The nanobody covered a surface of pyridoxine/pyridoxamine 5'-phosphate oxidase from Xanthomonas campestris pv. campestris made up of exposed loops, adjoining strands and several helices. All structures and binding outcomes described here came from computation, and none was measured in an experiment.

Target sequence: MTDLYAEALATFATLYAEAQNSAEIEASAMTVATANLDGRPSARTVLLKAFDARGFVFYTHLDSAKGRDLQTHPQAALLFLWRSLREAGIQVRIEGGVQLVSADESDAYFASRPRMSQIGAWASLQSQTLGSREEFEAAIAKVEATFDGRDVPRPDGWGGFRVVPQAFEFWYGAKFRLHERWRYEADAASHWSKRMLYP

Starting nanobody, numbered sequentially rather than by an antibody scheme: QVQLVESGGALVQPGGSLRLSCAASGFIVIFSTTRWYRQAPGKEREWVAGIDSEDGRTSYEDSVEGRFTISRDDARNTVYLQMNSLKPEDTAVYYCAAFDTFNEEHPQDYWGQGTQVTVSS

Modelled complex:
Amino acid sequence: MTDLYAEALATFATLYAEAQNSAEIEASAMTVATANLDGRPSARTVLLKAFDARGFVFYTHLDSAKGRDLQTHPQAALLFLWRSLREAGIQVRIEGGVQLVSADESDAYFASRPRMSQIGAWASLQSQTLGSREEFEAAIAKVEATFDGRDVPRPDGWGGFRVVPQAFEFWYGAKFRLHERWRYEADAASHWSKRMLYP
Amino acid sequence: QVQLVESGGALVQPGGSLRLSCAASGFIVIFSTTRWYRQAPGKEREWVAGIDSEDGRTSYEDSVEGRFTISRDDARNTVYLQMNSLKPEDTAVYYCAAFDTFNEEHPQDYWGQGTQVTVSS
Repeated sequence: MTDLYAEALATFATLYAEAQNSAEIEASAMTVATANLDGRPSARTVLLKAFDARGFVFYTHLDSAKGRDLQTHPQAALLFLWRSLREAGIQVRIEGGVQLVSADESDAYFASRPRMSQIGAWASLQSQTLGSREEFEAAIAKVEATFDGRDVPRPDGWGGFRVVPQAFEFWYGAKFRLHERWRYEADAASHWSKRMLYP
Repeated sequence: QVQLVESGGALVQPGGSLRLSCAASGFIVIFSTTRWYRQAPGKEREWVAGIDSEDGRTSYEDSVEGRFTISRDDARNTVYLQMNSLKPEDTAVYYCAAFDTFNEEHPQDYWGQGTQVTVSS
């Protein structure tokens, strides 16, 4: 009856907008957990760049540890912790398979960024063993000169990943007794269910 | 190396105006999300206003919306908080904080030392 995937996505969108208008210094900051070929997990903070019914997107250098993990083991968990929301904070967990964002979409997103952000992406790739801030600033200037008078194209080593949700979990902290956890989950046939979890 | 320095705090009368500055060094403000916070004596620190990285979208806590304006001067690498129609309830130490998004592999936040704003007759 109800489109539970659309409900979960709408719930996320509401909470994300609330976080953006709150004491959270950066609402888009999320932990992404990945695993290597041996199944060893690792995690780090990245920034959510876009989301819609297709999934949740972030961009990174494809030759990073997370990029290598996701290209060989395309599964991820995302975690948002917004401690300032509501009475006792909100946590959102999203788990799912991962797709590489197409070249066309990555190009369009890259082109939409401010020019200095585009230049920074190139400078980061050219300074693979960056030893100081001064070296990074010199790399910025070199890239600026390289692209003077022209549009800055997306570097081949810069790309996006889309996490396609298979589960959402919303945790609503509350004092005393009204603590809620709601889990949305897709089965193998892509049918979604929703259940409340008790402590 | 990385530093945020607030300035512009002063004693003013109710109804007055002030402009606070948050000057950044060691990172570029267009690549950071910046928030102003305040803390009055005996109270918890609260959010006041924010300006997002890159697109410059602004947001405000309800009690200051319409009276305070956050803005960014990329050439001076500085974020401002223009405070108009000041009330005694606005008395606090004002802090700026920034979340540097330039290095998406190792994002970090930074805090200033604070500047005192006092609104009293």

In the starting model, binder R35, Y37 and W47 met the target loop from N21 to I25, while CDR3 reached target T45, L47, K66 and F136. Each variant was made from the best design so far, termed the parent.

The swap F99I, in CDR3, decreased predicted affinity. Both side chains lay against target I25 and E26, but the branched isoleucine may have covered this loop less well than the flat ring.

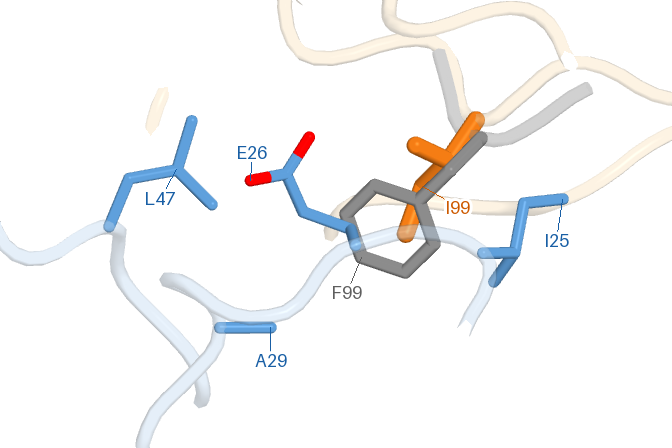
F99I beside target I25, E26, A29 and L47, with the old side chain gray, the new one orange and target residues blue. Throughout, dashed lines are the polar contacts of just the one model drawn; the description keeps to bonds found in a majority of the models.

A98H, one position earlier, left predicted affinity about the same. Histidine, like alanine, only grazed target I25, and its extra bulk found no new partner.

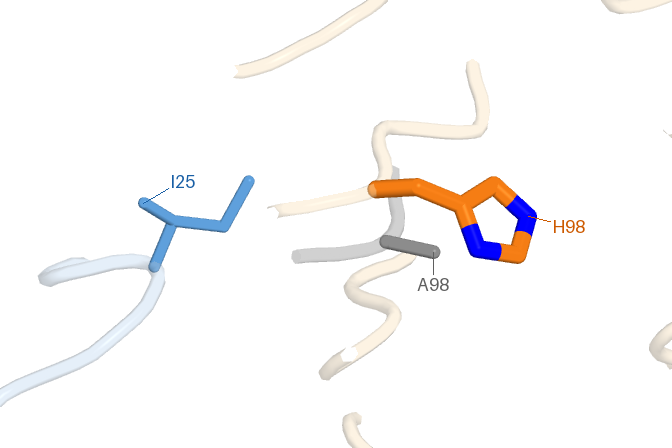
A98H beside target I25.

With T33S in CDR1 and E54D in CDR2, the modelled interface held level. Serine kept the hydrogen bond to target E26. The shorter aspartate retained the salt bridge to target R113 but no longer reached P114 or S117.

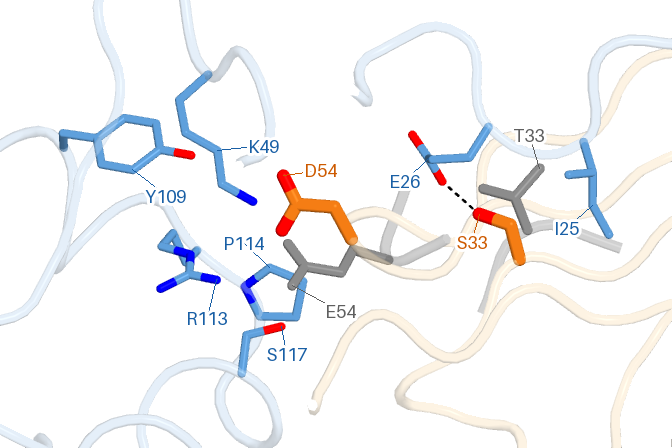
T33S and E54D with target E26, R113, P114 and S117.

Predicted affinity decreased when R35M in CDR1 accompanied T101K in CDR3. Lysine gained a salt bridge to target E26, but methionine, though still against target I25, could not replace arginine's hydrogen bond to the E24 backbone. That loss may have outweighed the new charge pair.

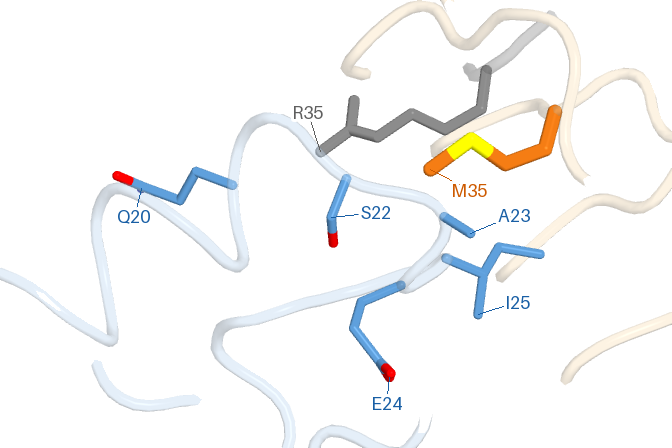
R35M beside target S22, A23, E24 and I25.

The CDR3 swaps F99L and P107M improved the modelled interface, and this variant became the parent. Leucine preserved the contacts with target I25 and E26. Proline had touched only target T45, whereas methionine also reached L47, and binder E104 gained a hydrogen bond to that residue's backbone. A longer, flexible nonpolar side chain plausibly suited this strand, although neither swap was tested alone.

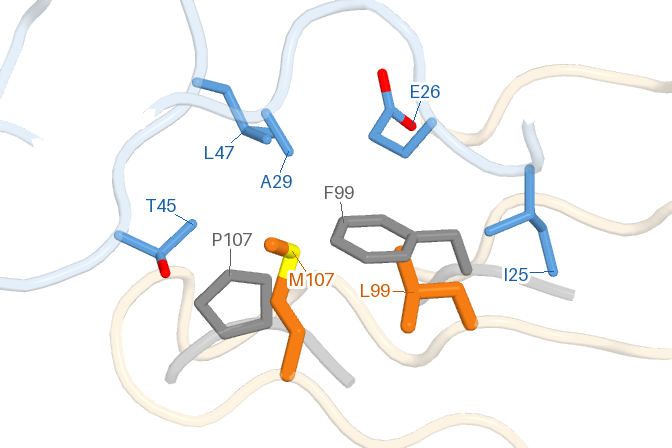
F99L and P107M with target I25, E26, T45 and L47.

E104L, also in CDR3, decreased predicted affinity. Leucine rested on target T45, V46 and L47 but gave up glutamate's hydrogen bond to the L47 backbone and its salt bridge to K49. Nonpolar contact apparently did not repay those losses here.

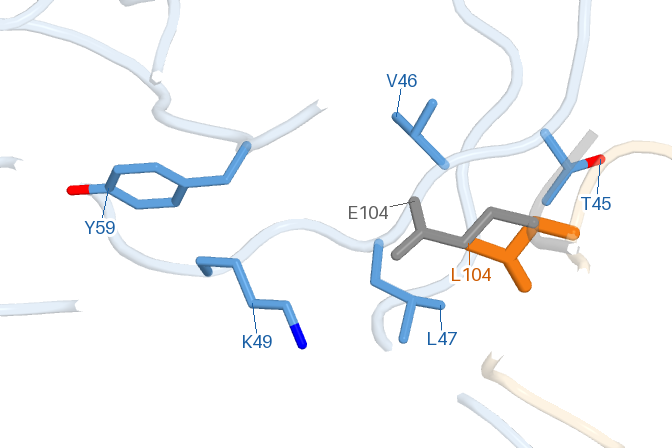
E104L with target T45, V46, L47 and K49.

Combining R35L with E104W made the modelled interface deteriorate sharply. The swaps removed hydrogen bonds to the backbones of target I25 and L47, along with the K49 salt bridge. Tryptophan settled against target E26, A29, T45 and L47, and the whole nanobody moved, perhaps because two polar anchors had gone as bulk was added.

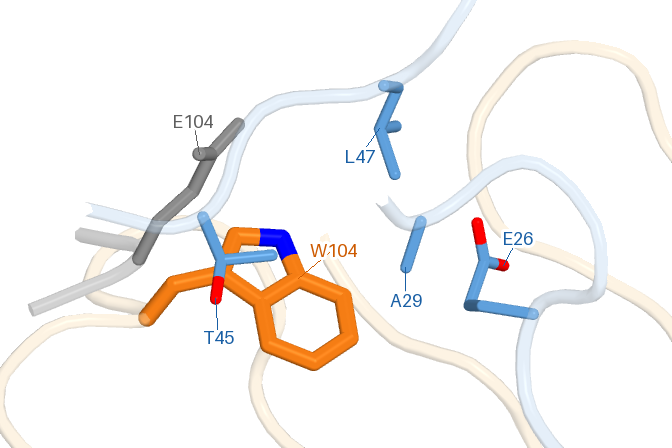
E104W with target E26, A29, T45 and L47, the old binder overlaid on the new pose.

The CDR2 pair E54S and R57Y produced a large decrease in predicted affinity. Serine, short and neutral, lost the salt bridges to target K49 and R113, while tyrosine exchanged arginine's contact with target Q20 for a hydrogen bond to N21. Binder E104 also lost its hold on target L47, so the damage may have extended beyond CDR2.

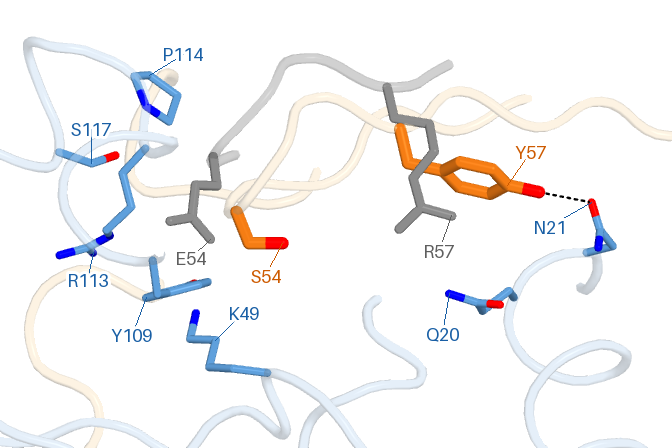
E54S and R57Y with target Q20, N21, K49 and R113.

T33S on its own increased predicted affinity and was carried forward. Serine kept the hydrogen bond to target E26 while shedding threonine's methyl group and the contact with I25. The hydroxyl thus seemed sufficient, but the contacts did not explain the gain.

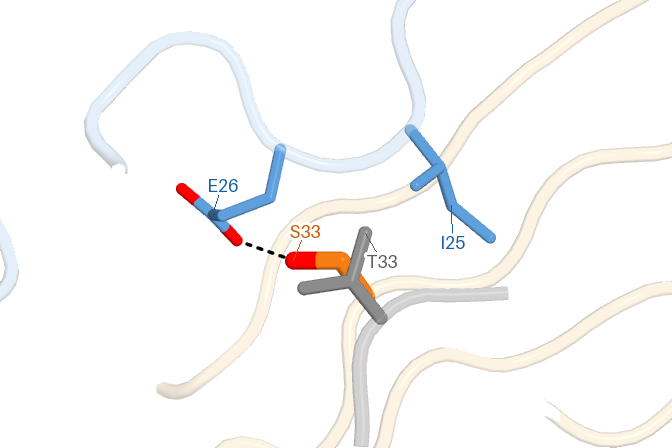
T33S beside target I25 and E26.

With L99W and E104L, the modelled interface deteriorated. Tryptophan touched the same target residues as its predecessor, I25 and E26, while leucine at 104 again forfeited the bonds to target L47 and K49. Since E104L had already been unfavorable alone, the tryptophan could not be judged separately.

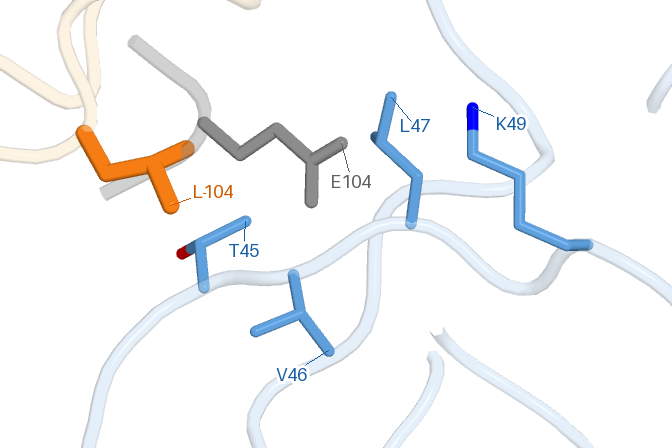
E104L near target T45, V46, L47 and K49.

L99F and M107P, which restored two starting residues, decreased predicted affinity. Phenylalanine added a contact with target A29, but proline fell short of L47, and binder R57 let go of target Q20. This supported the inference that methionine's reach was useful.

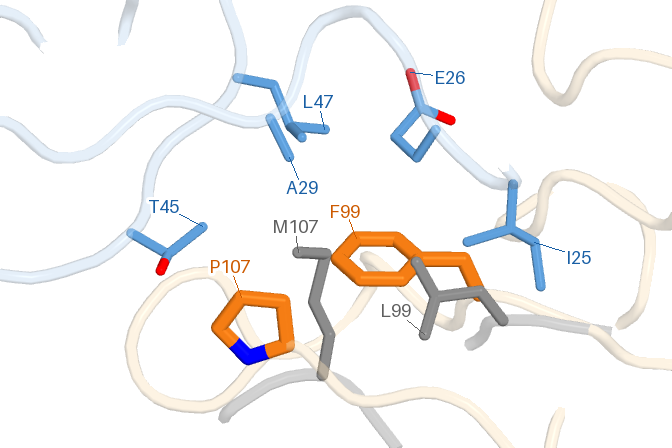
L99F and M107P with target I25, A29, T45 and L47.

When R57Q in CDR2 was paired with D100Y in CDR3, the modelled interface deteriorated greatly. Arginine had hydrogen-bonded to the backbone of target Q20, and aspartate had formed a salt bridge with target R133. Neither replacement made a lasting contact with the target, and either loss could have contributed.

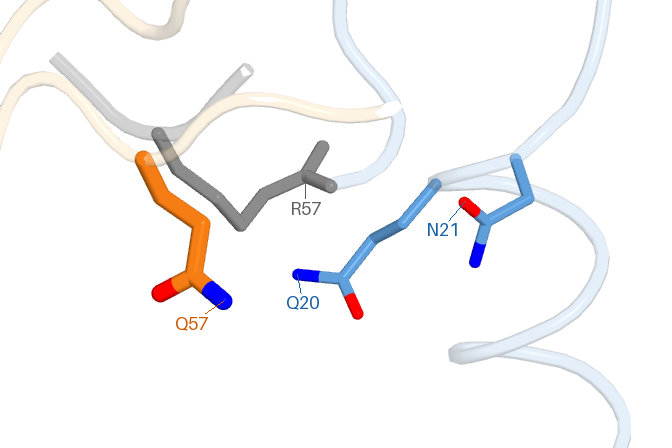
R57Q near target Q20 and N21.

A variant carrying T101V and E104V showed little change in predicted affinity. Valine at 101 sat on target L47 as the similarly shaped threonine had. Valine at 104 touched target T45 and L47 but lacked glutamate's hydrogen bond and salt bridge. Those bonds seemed dispensable in this pairing, for reasons the contacts left unclear.

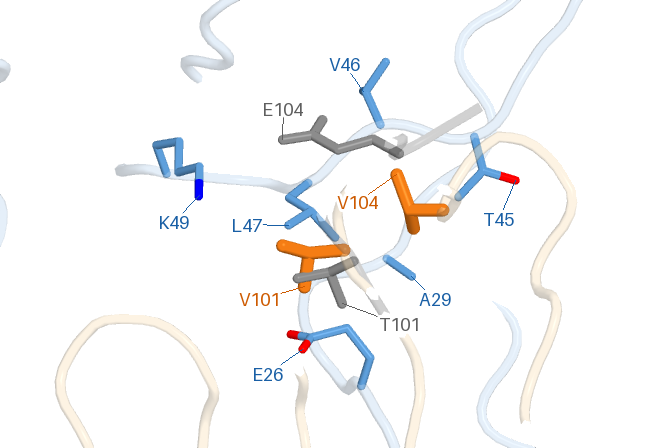
T101V and E104V with target T45, V46, L47 and K49.

S59V in CDR2, together with L99F, slightly improved the modelled interface, and both swaps passed into the parent. Valine stayed against target N21, and the phenylalanine ring extended from I25 and E26 to A29. Elsewhere, binder R35 traded a backbone hydrogen bond at target I25 for one at S22, and binder E104 bonded to target T60. The small gain could have come from either swap.

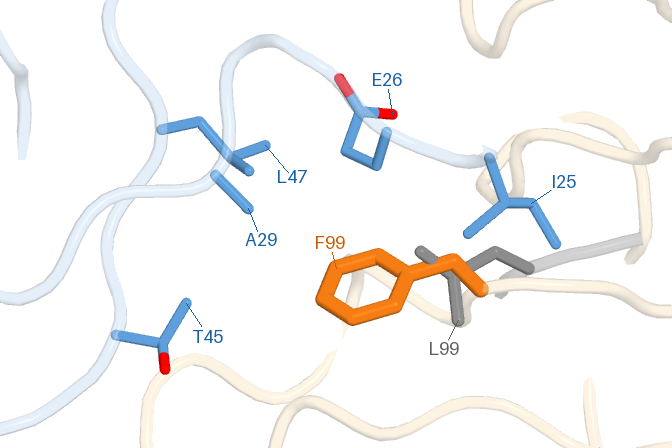
L99F beside target I25, E26 and A29.

E54D and T58K, both in CDR2, left predicted affinity essentially unchanged. Aspartate lost the salt bridges to target K49 and R113 but formed a hydrogen bond to S117, which may have compensated. Neither residue at 58 engaged the target consistently.

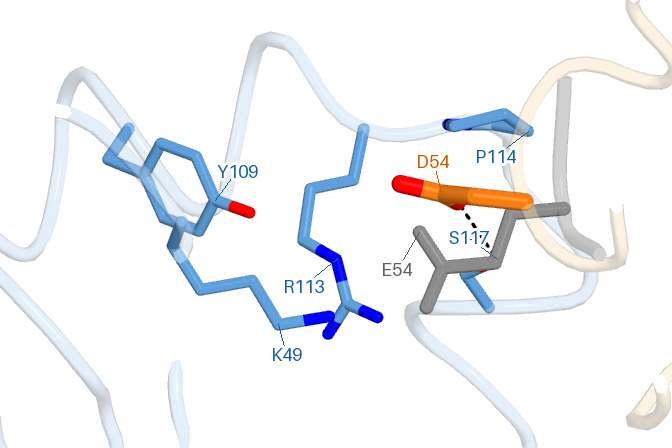
E54D with target K49, R113, P114 and S117.

After I30V in CDR1 and F99L in CDR3, predicted affinity decreased. Valine still touched target M116, whereas leucine no longer reached A29. Both swaps trimmed nonpolar surface, and the result was consistent with a preference for the ring at 99 without isolating it.

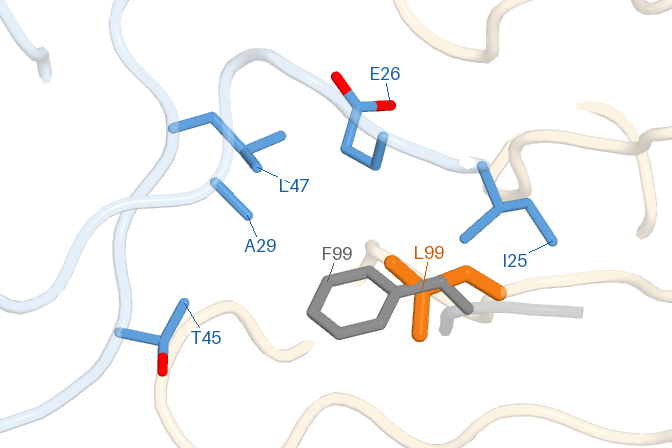
F99L beside target I25, E26 and A29.

E54Q with F99Y kept the modelled interface at about the parent's level. Tyrosine covered target I25, E26 and A29 as phenylalanine had. Neutral glutamine exchanged the salt bridges for hydrogen bonds to target S28 and the L48 backbone, suggesting that position 54 could do without charge if it found other polar partners.

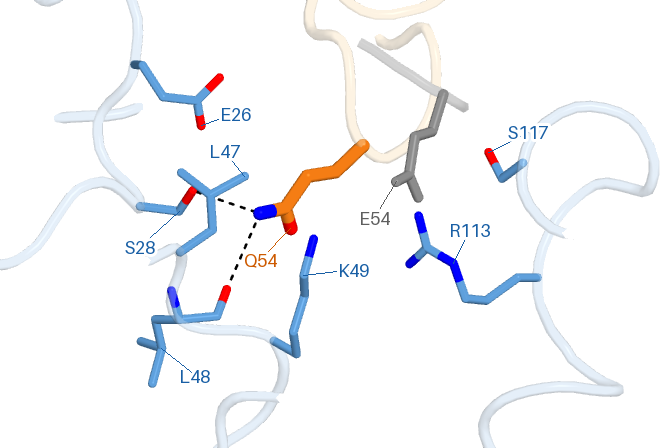
E54Q with target S28, L48, K49 and R113.

The CDR1 swap I28L made no appreciable difference to predicted affinity. Both isomers leaned on target F136, which appeared indifferent to where the side chain branched.

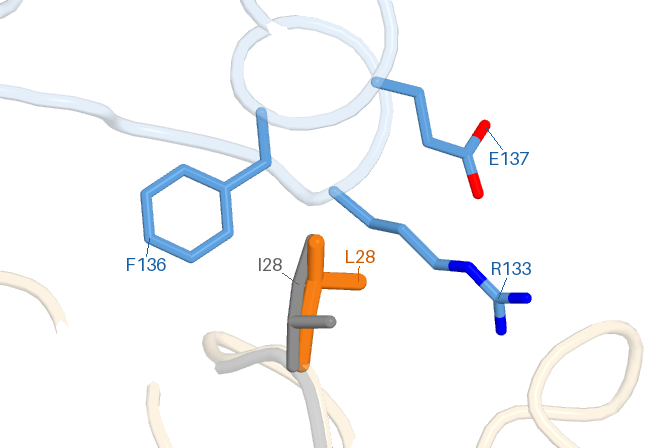
I28L near target R133, F136 and E137.

A98K left predicted affinity roughly where it had been. Lysine, like alanine, scarcely met target I25. The nanobody repositioned, bringing binder F27 onto target R133, F136 and E137 while giving up contacts at M116, S117 and G120, and these changes may have cancelled out.

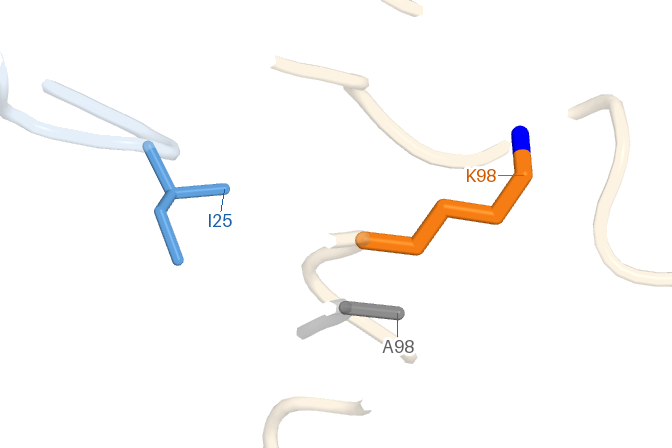
A98K beside target I25.

The best design overall was the parent established by S59V and L99F. It differed from the start by T33S, S59V and P107M, with position 99 back at phenylalanine, and its predicted affinity was far higher, with a confidently modelled interface.

Final nanobody: QVQLVESGGALVQPGGSLRLSCAASGFIVIFSSTRWYRQAPGKEREWVAGIDSEDGRTVYEDSVEGRFTISRDDARNTVYLQMNSLKPEDTAVYYCAAFDTFNEEHMQDYWGQGTQVTVSS

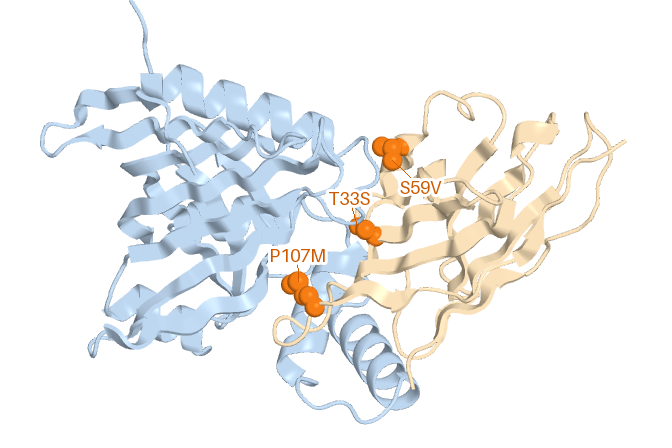
The final complex, with the target pale blue, the binder pale orange and the side chains from T33S, S59V and P107M as orange spheres.

Taken together, the predictions favored a binder that held the target's Q20 to E26 stretch through hydrogen bonds, with arginines at binder positions 35 and 57 reaching its backbone and a small hydroxyl side chain at 33 meeting E26. Binder Y37, W47 and V59 lay along the same stretch. The models also leaned toward an aromatic ring at 99 over target I25 and A29, and a long nonpolar side chain at 107 across target T45 and L47, while binder F31 and F102 covered the helical patch around target G120 and F136. Position 54 appeared to need a side chain able to make a salt bridge or hydrogen bond, and glutamate suited 104, although valine was tolerated alongside T101V. The predictions argued against isoleucine at 99 and leucine at 104. On the evidence of paired swaps only, they also discouraged replacing either arginine, or introducing serine at 54, tyrosine at 100, tryptophan at 104 or proline at 107.